# Pairing a minibinder with a Vibrionaceae macro domain

An exposed β-strand offers backbone hydrogen bonds that water already satisfies. A binder must replace that water with well-aligned partners while fitting its side chains to the surrounding surface. Here an 89-residue minibinder faces that problem on a macro domain-containing protein from Vibrionaceae. All structures and changes in binding are predicted, not measured.

Target sequence: MYYSYKNQTLALENAYRHSLQLAISHQCQSIAFPAISCGIYRYPPAQAATIAISVCNEAAFKQLDISFYLFDQSLVSIWQQALAAAEQ

Starting binder: SLKKLAKRELKRFYKVAEGRPPGSGSIKLEALNTKEGKFMIVILYNKKTKRFIIFDMITGKEYPDLTAEEARKALLKVMEEQRERANNQ

Co-folded model of the target and the binder:
């Protein structure tokens, strides 16, 4: 059970990192993500936001202009809380 | 409709990407405000070459080196594919 949960977390983390690395390798300055809700992986929204924001804050991606297009305002609120927590 | 959504979202992203100062590095959160569904797609833009990349996060397929017109078509195509897969589950 633990390793199954860890594999889902790793897969989501890698999806974000790969996208950001793709922006760097193609010398793109801007990147936009739709919300990764739990489609394939059924991942909890707050945990998904924490993972996404943690990856986006890595030093390698500091220069990127990153936009997340989230399905609705309730999801935006969840992601805003995660962003605020990461800034502490 | 998906066609209208793809057109609107690409246009909005292009305006923001072209207007931003270089090297600002920020995270923006935007509500889609749509009933069309959820998508796992990445839009990349190179301001120097004015070329786009559409990346399907589900399949890992890349549509690279696109003009704005090509990017809109690719975005629509991937949106349609992802919705169709979701409906078959």
């Amino acid at each position: 059970m633990y390793y199954s949960y860890k594999n889902q977390t790793l897969a989501l983390e890698n999806a974000y990192r790969h996208s950001l690395q793709l922006a760097i390798s193609h010398q793109c300055q801007s990147i936009a993500f739709p919300a990764i809700s739990c489609g394939i992986y059924r991942y909890p929204p707050a945990q998904a936001a924490t993972i996404a924001i943690s990856v986006c804050n890595e030093a390698a991606f500091k220069q990127l202009d990153i936009s997340f297009y989230l399905f609705d305002q309730s999801l935006v609120s969840i992601w805003q809380q995660a962003l605020a927590a990461a800034e502490q | 409709s998906l066609k209208k959504l793809a057109k609107r979202e690409l246009k909005r992203f292009y305006k923001v990407a072209e207007g931003r100062p270089p090297g600002s590095g920020s995270i923006k959160l935007e509500a889609l405000n749509t009933k069309e569904g959820k998508f796992m797609i990445v839009i990349l833009y190179n301001k120097k070459t004015k070329r786009f990349i559409i990346f399907d996060m589900i399949t890992g397929k890349e549509y690279p080196d696109l003009t704005a017109e090509e990017a809109r078509k690719a975005l629509l195509k991937v949106m349609e594919e992802q919705r169709e897969r979701a409906n078959n589950q």

Each step makes one replacement in the working design, the best binder so far, and is compared with it.

## The paired strands and their surroundings

Q: What is Asn46Trp likely to do to binding?

A: Likely diminish it. In the binder's second strand, Asn46 hydrogen-bonds to the backbone of target His26 and Gln27 and rests against Cys28. The tryptophan variant cannot be placed reliably, so lost hydrogen bonds and excess bulk are only plausible causes. Asn46 stays.

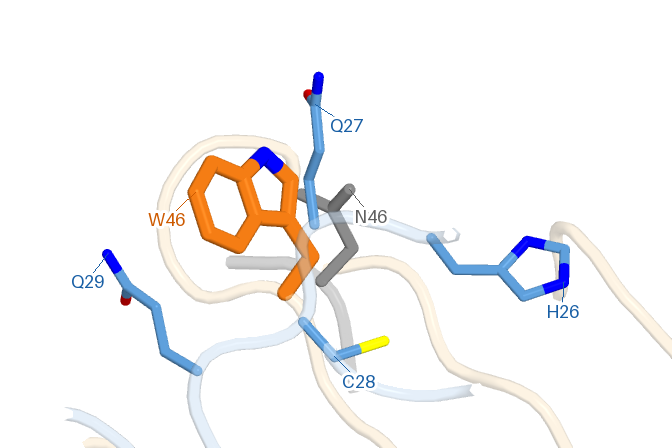
Asn46Trp near target His26, Gln27, Cys28 and Gln29, with the old side chain gray, the new one orange and target residues blue. Each close-up shows one of several predicted models, with close polar atoms joined by dashes; the text counts only contacts that most of the models share.

Q: Assuming the Gly25Ala variant were built, would it beat the working design at binding?

A: Probably not; they are predicted to be even. Binder Gly25, in a loop, only grazes target Lys62, Gln63 and Leu64, whereas alanine settles against Gln63. Binder Ala31 also meets target Asp72, and binder Asn33 gains a backbone hydrogen bond with target Phe71. These additions bring no clear benefit, and glycine stays.

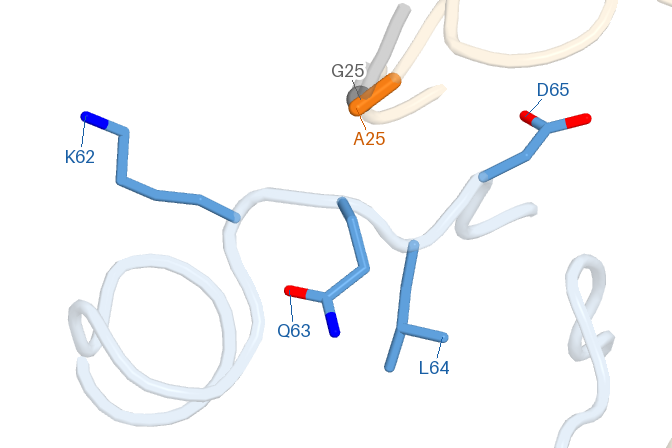
Gly25Ala beside target Lys62, Gln63, Leu64 and Asp65.

Q: How is binding affected by Leu29Phe?

A: Hardly at all, by prediction. Leu29, in the binder's first strand, lies against target Phe68, Leu70, Trp79 and Gln80. Phenylalanine also reaches target Val76 and Leu83. Elsewhere, binder Ala31 meets target Asp72, while binder Met40 leaves target Ile36. Leucine appears sufficient for this largely hydrophobic patch and is retained.

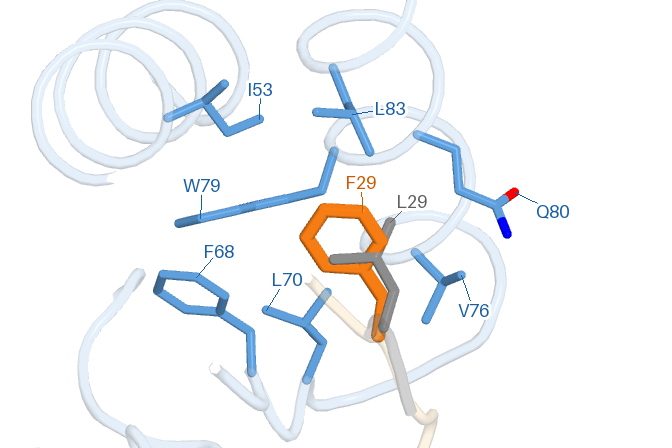
Leu29Phe among target residues including Phe68, Leu70, Val76, Trp79, Gln80 and Leu83.

Q: Would swapping the working design for the Asn46Ile variant improve our hit?

A: No, a setback is predicted. Isoleucine touches target His26 and Cys28 but cannot make asparagine's side-chain hydrogen bonds. Binder Tyr45 also loses its backbone bond with target Gln29, binder Arg20 its salt bridge with target Asp65, and binder Phe13 its contact with target Ser30. Together with tryptophan, this suggests that the target backbone here prefers a small polar partner. Asn46 stays.

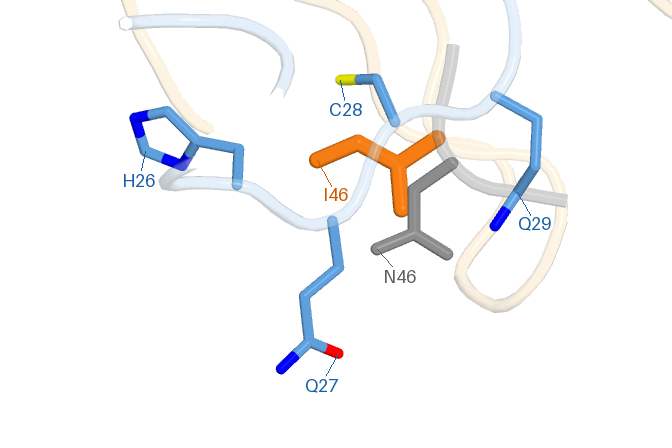
Asn46Ile beside target His26, Gln27, Cys28 and Gln29.

Q: How is the thermodynamic favorability of binding affected by Arg51Lys?

A: It is computed to be about the same. This position in the binder's third strand makes no lasting target contact with either residue, and both are positively charged. Arginine is kept.

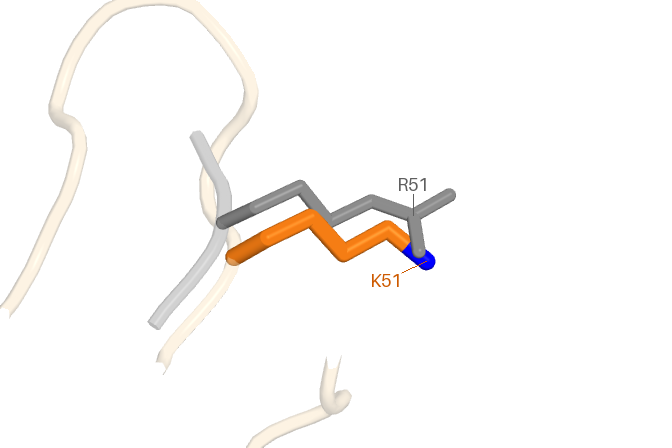
Arg51Lys, with no target residue near enough to be drawn.

## The first strand and its flanking loops

Q: What is Glu30Val likely to do to binding?

A: Likely nothing. In the binder's first strand, either residue pairs with the backbone of target Phe68 and Leu70 and leans on Tyr69. Binder Ile27 gains a contact with target Leu83. The charge seems dispensable, but without an advantage for valine, Glu30 remains.

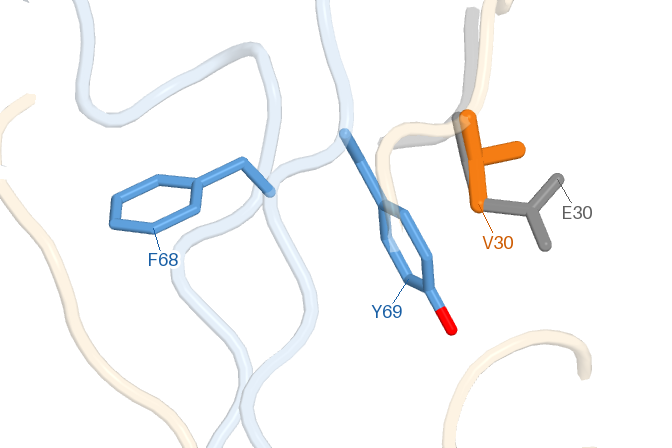
Glu30Val beside target Phe68 and Tyr69.

Q: If the Arg20Gln variant were built, would it bind better than the working design?

A: Probably not; they are expected to tie. From a binder loop, Arg20 forms a salt bridge with target Asp65. Glutamine keeps the contact without the charge pairing. New contacts may compensate, linking binder Ser26, Ala31 and Asn33 to target Asp65, Asp72 and Phe71, respectively. Arg20 stays.

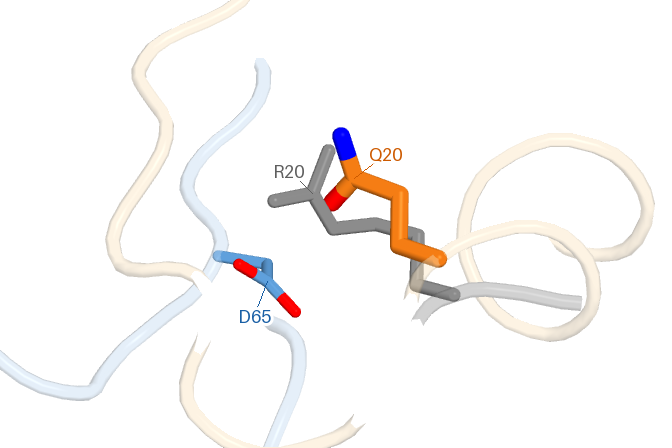
Arg20Gln beside target Asp65.

Q: How does Ser26Lys affect binding?

A: It has little predicted effect. Ser26, in the binder's first strand, makes backbone hydrogen bonds with target Leu64 and Ile66. Lysine keeps only the pairing with Ile66, suggesting that this end of the strand tolerates some loosening. Serine is retained.

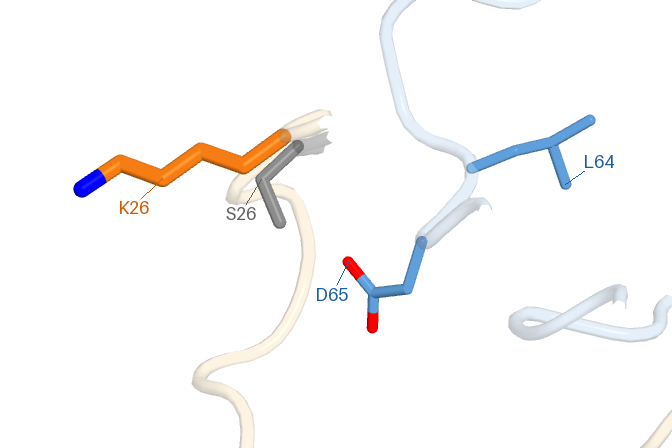
Ser26Lys beside target Leu64 and Asp65.

Q: Would trading the working design for the Arg20Tyr variant improve our hit?

A: No, it is predicted to be a lateral change. Like glutamine, tyrosine lies against target Asp65 without a salt bridge. That bridge apparently adds little, perhaps because pairing charges costs them some hydration. Arg20 again stays.

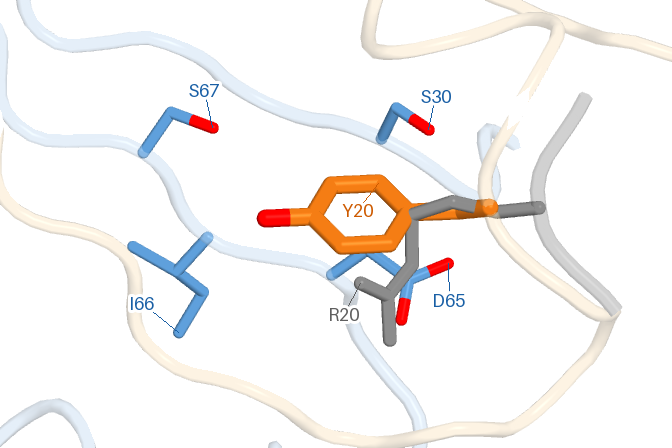
Arg20Tyr near target Ser30, Asp65, Ile66 and Ser67.

Q: What happens to the thermodynamic favorability of binding with Lys28Tyr?

A: It is predicted to fall sharply. Lys28, midway along the binder's first strand, pairs through its backbone with target Ile66 and Phe68. The variant yields no trustworthy bound arrangement, and those backbone contacts alone do not explain the loss. The replacement is dropped.

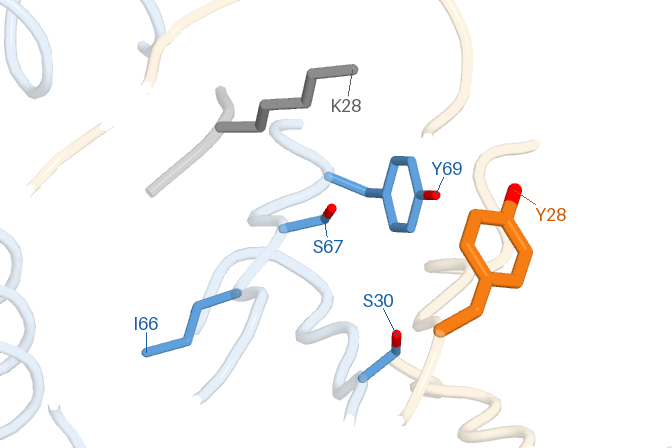
Lys28Tyr laid onto the working design's pose, near target Ser30, Ile66, Ser67 and Tyr69.

Q: What is Lys28Ala likely to do to binding?

A: Likely diminish it greatly. Again the binder cannot be positioned with confidence, leaving the pairing with target Ile66 and Phe68 in doubt. Since small and large replacements both fare badly, crowding alone is an inadequate explanation. Lysine's charge or flexible chain may support the binder's fold or strand alignment. Lys28 stays.

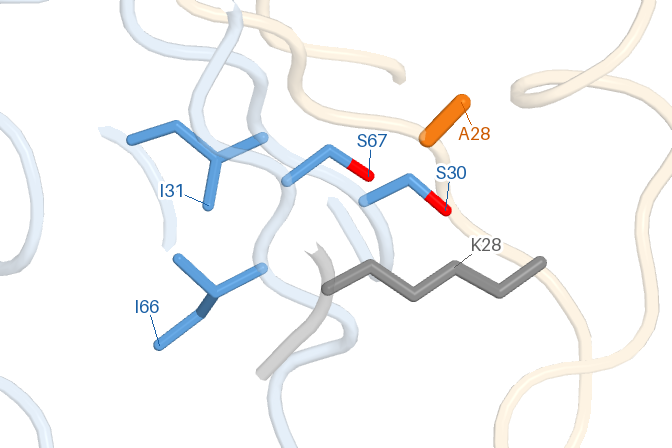
Lys28Ala laid onto the working design's pose, near target Ser30, Ile31, Ile66 and Ser67.

Q: Assuming the Leu32Phe variant were built, would it outdo the working design?

A: Probably not; their predicted binding is similar. In the loop after the binder's first strand, Leu32 touches target Tyr69 and shares a backbone hydrogen bond with Leu70. Phenylalanine keeps the bond but loses the Tyr69 contact, so a larger side chain need not pack more. Leucine remains.

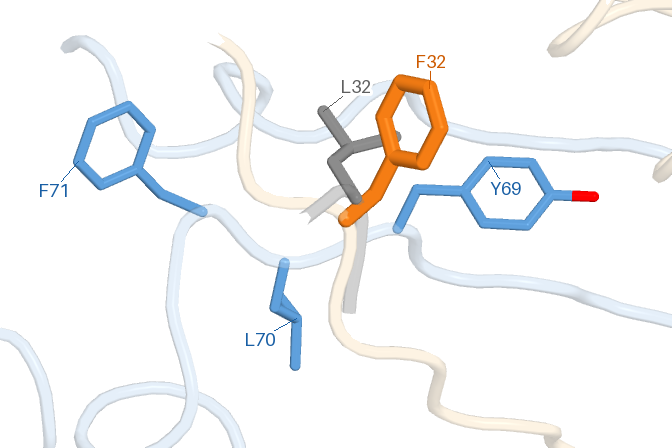
Leu32Phe beside target Tyr69, Leu70 and Phe71.

## The first helix and the loop between strands

Q: How is binding affected by Val16Gln?

A: Positively, by prediction. Val16, in the binder's first helix, has no persistent target contact. The longer, polar glutamine hydrogen-bonds to target Tyr69, plausibly explaining the gain. Binder Asn33 also pairs with the backbone of target Phe71, while binder Arg20 loses its salt bridge with target Asp65. Val16Gln enters the working design.

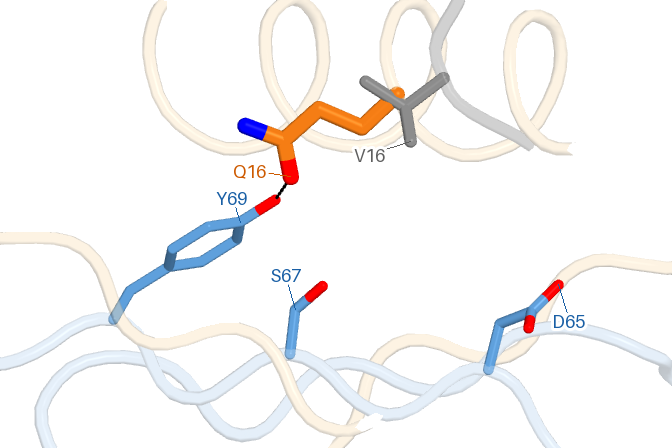
Val16Gln near target Asp65, Ser67 and Tyr69.

Q: Would swapping this working design for its Lys38Asp variant improve our hit?

A: Yes, an improvement is predicted. Binder Lys38, in a loop, rests against target Ser37 and Phe71. Aspartate instead hydrogen-bonds with target Ser37 and the backbone of Ala35, Gly39 and Ile40, and nestles against Gly39. A short carboxylate suits a loop's backbone NH groups, which may account for the result. Binder Glu9 and Ile41 also meet target Pro34, and binder Leu32 meets target Ala35, while binder Met57 leaves target Ile36. Lys38Asp is carried forward.

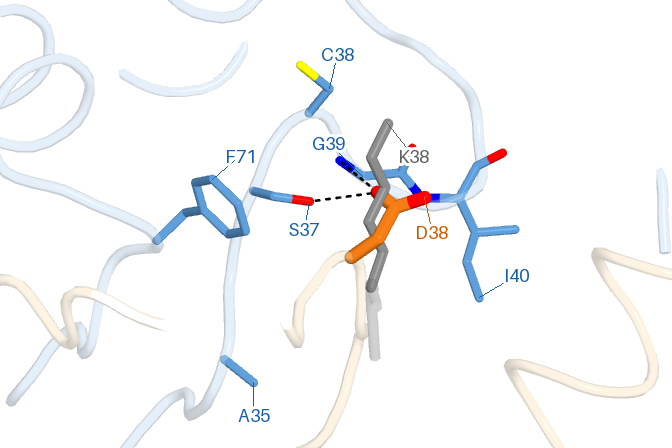
Lys38Asp near target Ala35, Ser37, Cys38, Gly39, Ile40 and Phe71.

## The second strand

Q: How is the thermodynamic favorability of binding affected by Tyr45Asn?

A: It is computed to go down. Binder Tyr45 pairs with the backbone of target Gln29 and Ser30, whereas asparagine holds only Ser30. Binder Ser26 also loses its backbone bond with target Leu64. Asparagine's weaker preference for β-strands may loosen the pairing. Tyr45 stays.

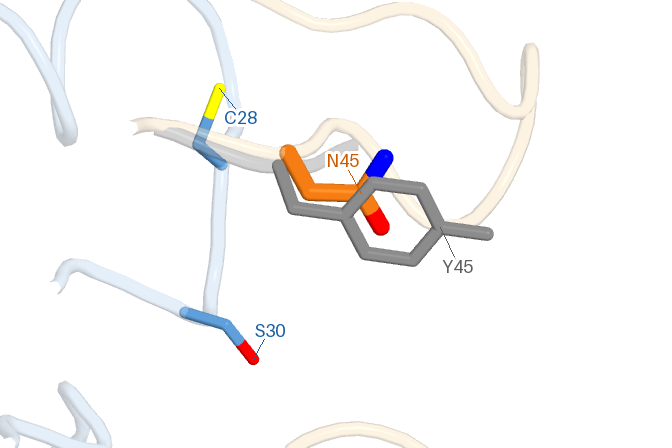
Tyr45Asn beside target Cys28 and Ser30.

Q: What is Val42Ala likely to do to binding?

A: Likely enhance it. Binder Val42 contacts target Ser19, Ile31 and Phe33; alanine keeps only the hydrophobic partners. Binder Phe55 now reaches target Ser19, binder Met40 meets target Leu12, and binder Asn46 regains a hydrogen bond to the backbone of target His26. The smaller side chain may let its neighbors settle against the target helix. Val42Ala is kept.

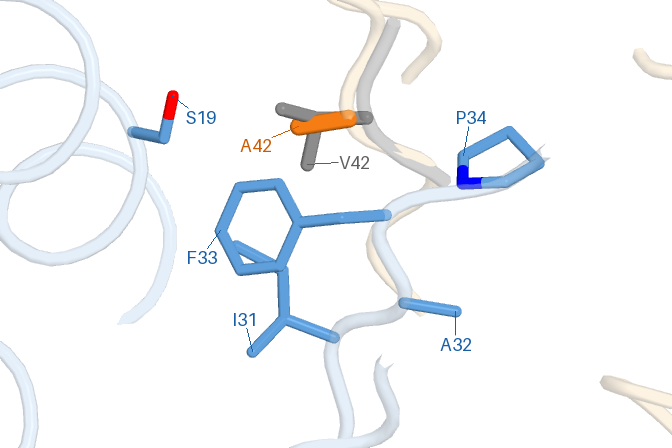
Val42Ala near target Ser19, Ile31, Ala32, Phe33 and Pro34.

## The whole interface

The best design in the series is Val16Gln/Lys38Asp/Val42Ala, predicted to bind far better than the start.

Final binder: SLKKLAKRELKRFYKQAEGRPPGSGSIKLEALNTKEGDFMIAILYNKKTKRFIIFDMITGKEYPDLTAEEARKALLKVMEEQRERANNQ

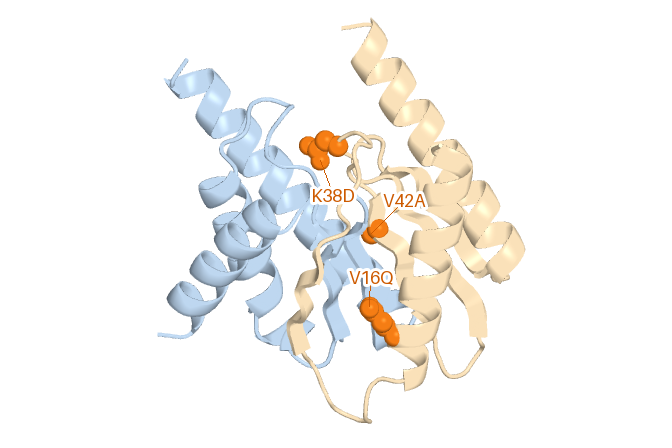
The final complex, with the target pale blue, the binder pale orange and the Val16Gln/Lys38Asp/Val42Ala side chains as orange spheres.

The predictions favor backbone pairing along two binder strands: residues 26–30 with target Leu64–Leu70, and residues 43–45 with target Gln29–Ala32. Hydrophobic binder residues, including Phe13, Leu29, Leu44 and Phe55, pack around them.

On the binder, they favor a polar side chain at 16 that reaches target Tyr69, a small one at 42, and aspartate at 38. Asp38's hydrogen bonds are not among the contacts of the confidently modelled final complex, so their role remains tentative.

Extra bulk at binder positions 29 and 32 offers no predicted gain, and the charge at 20 appears optional. The predictions favor keeping Lys28, the strand-forming Tyr45 and the small amide of Asn46, and avoiding tyrosine or alanine at 28, asparagine at 45 and hydrophobic replacements at 46.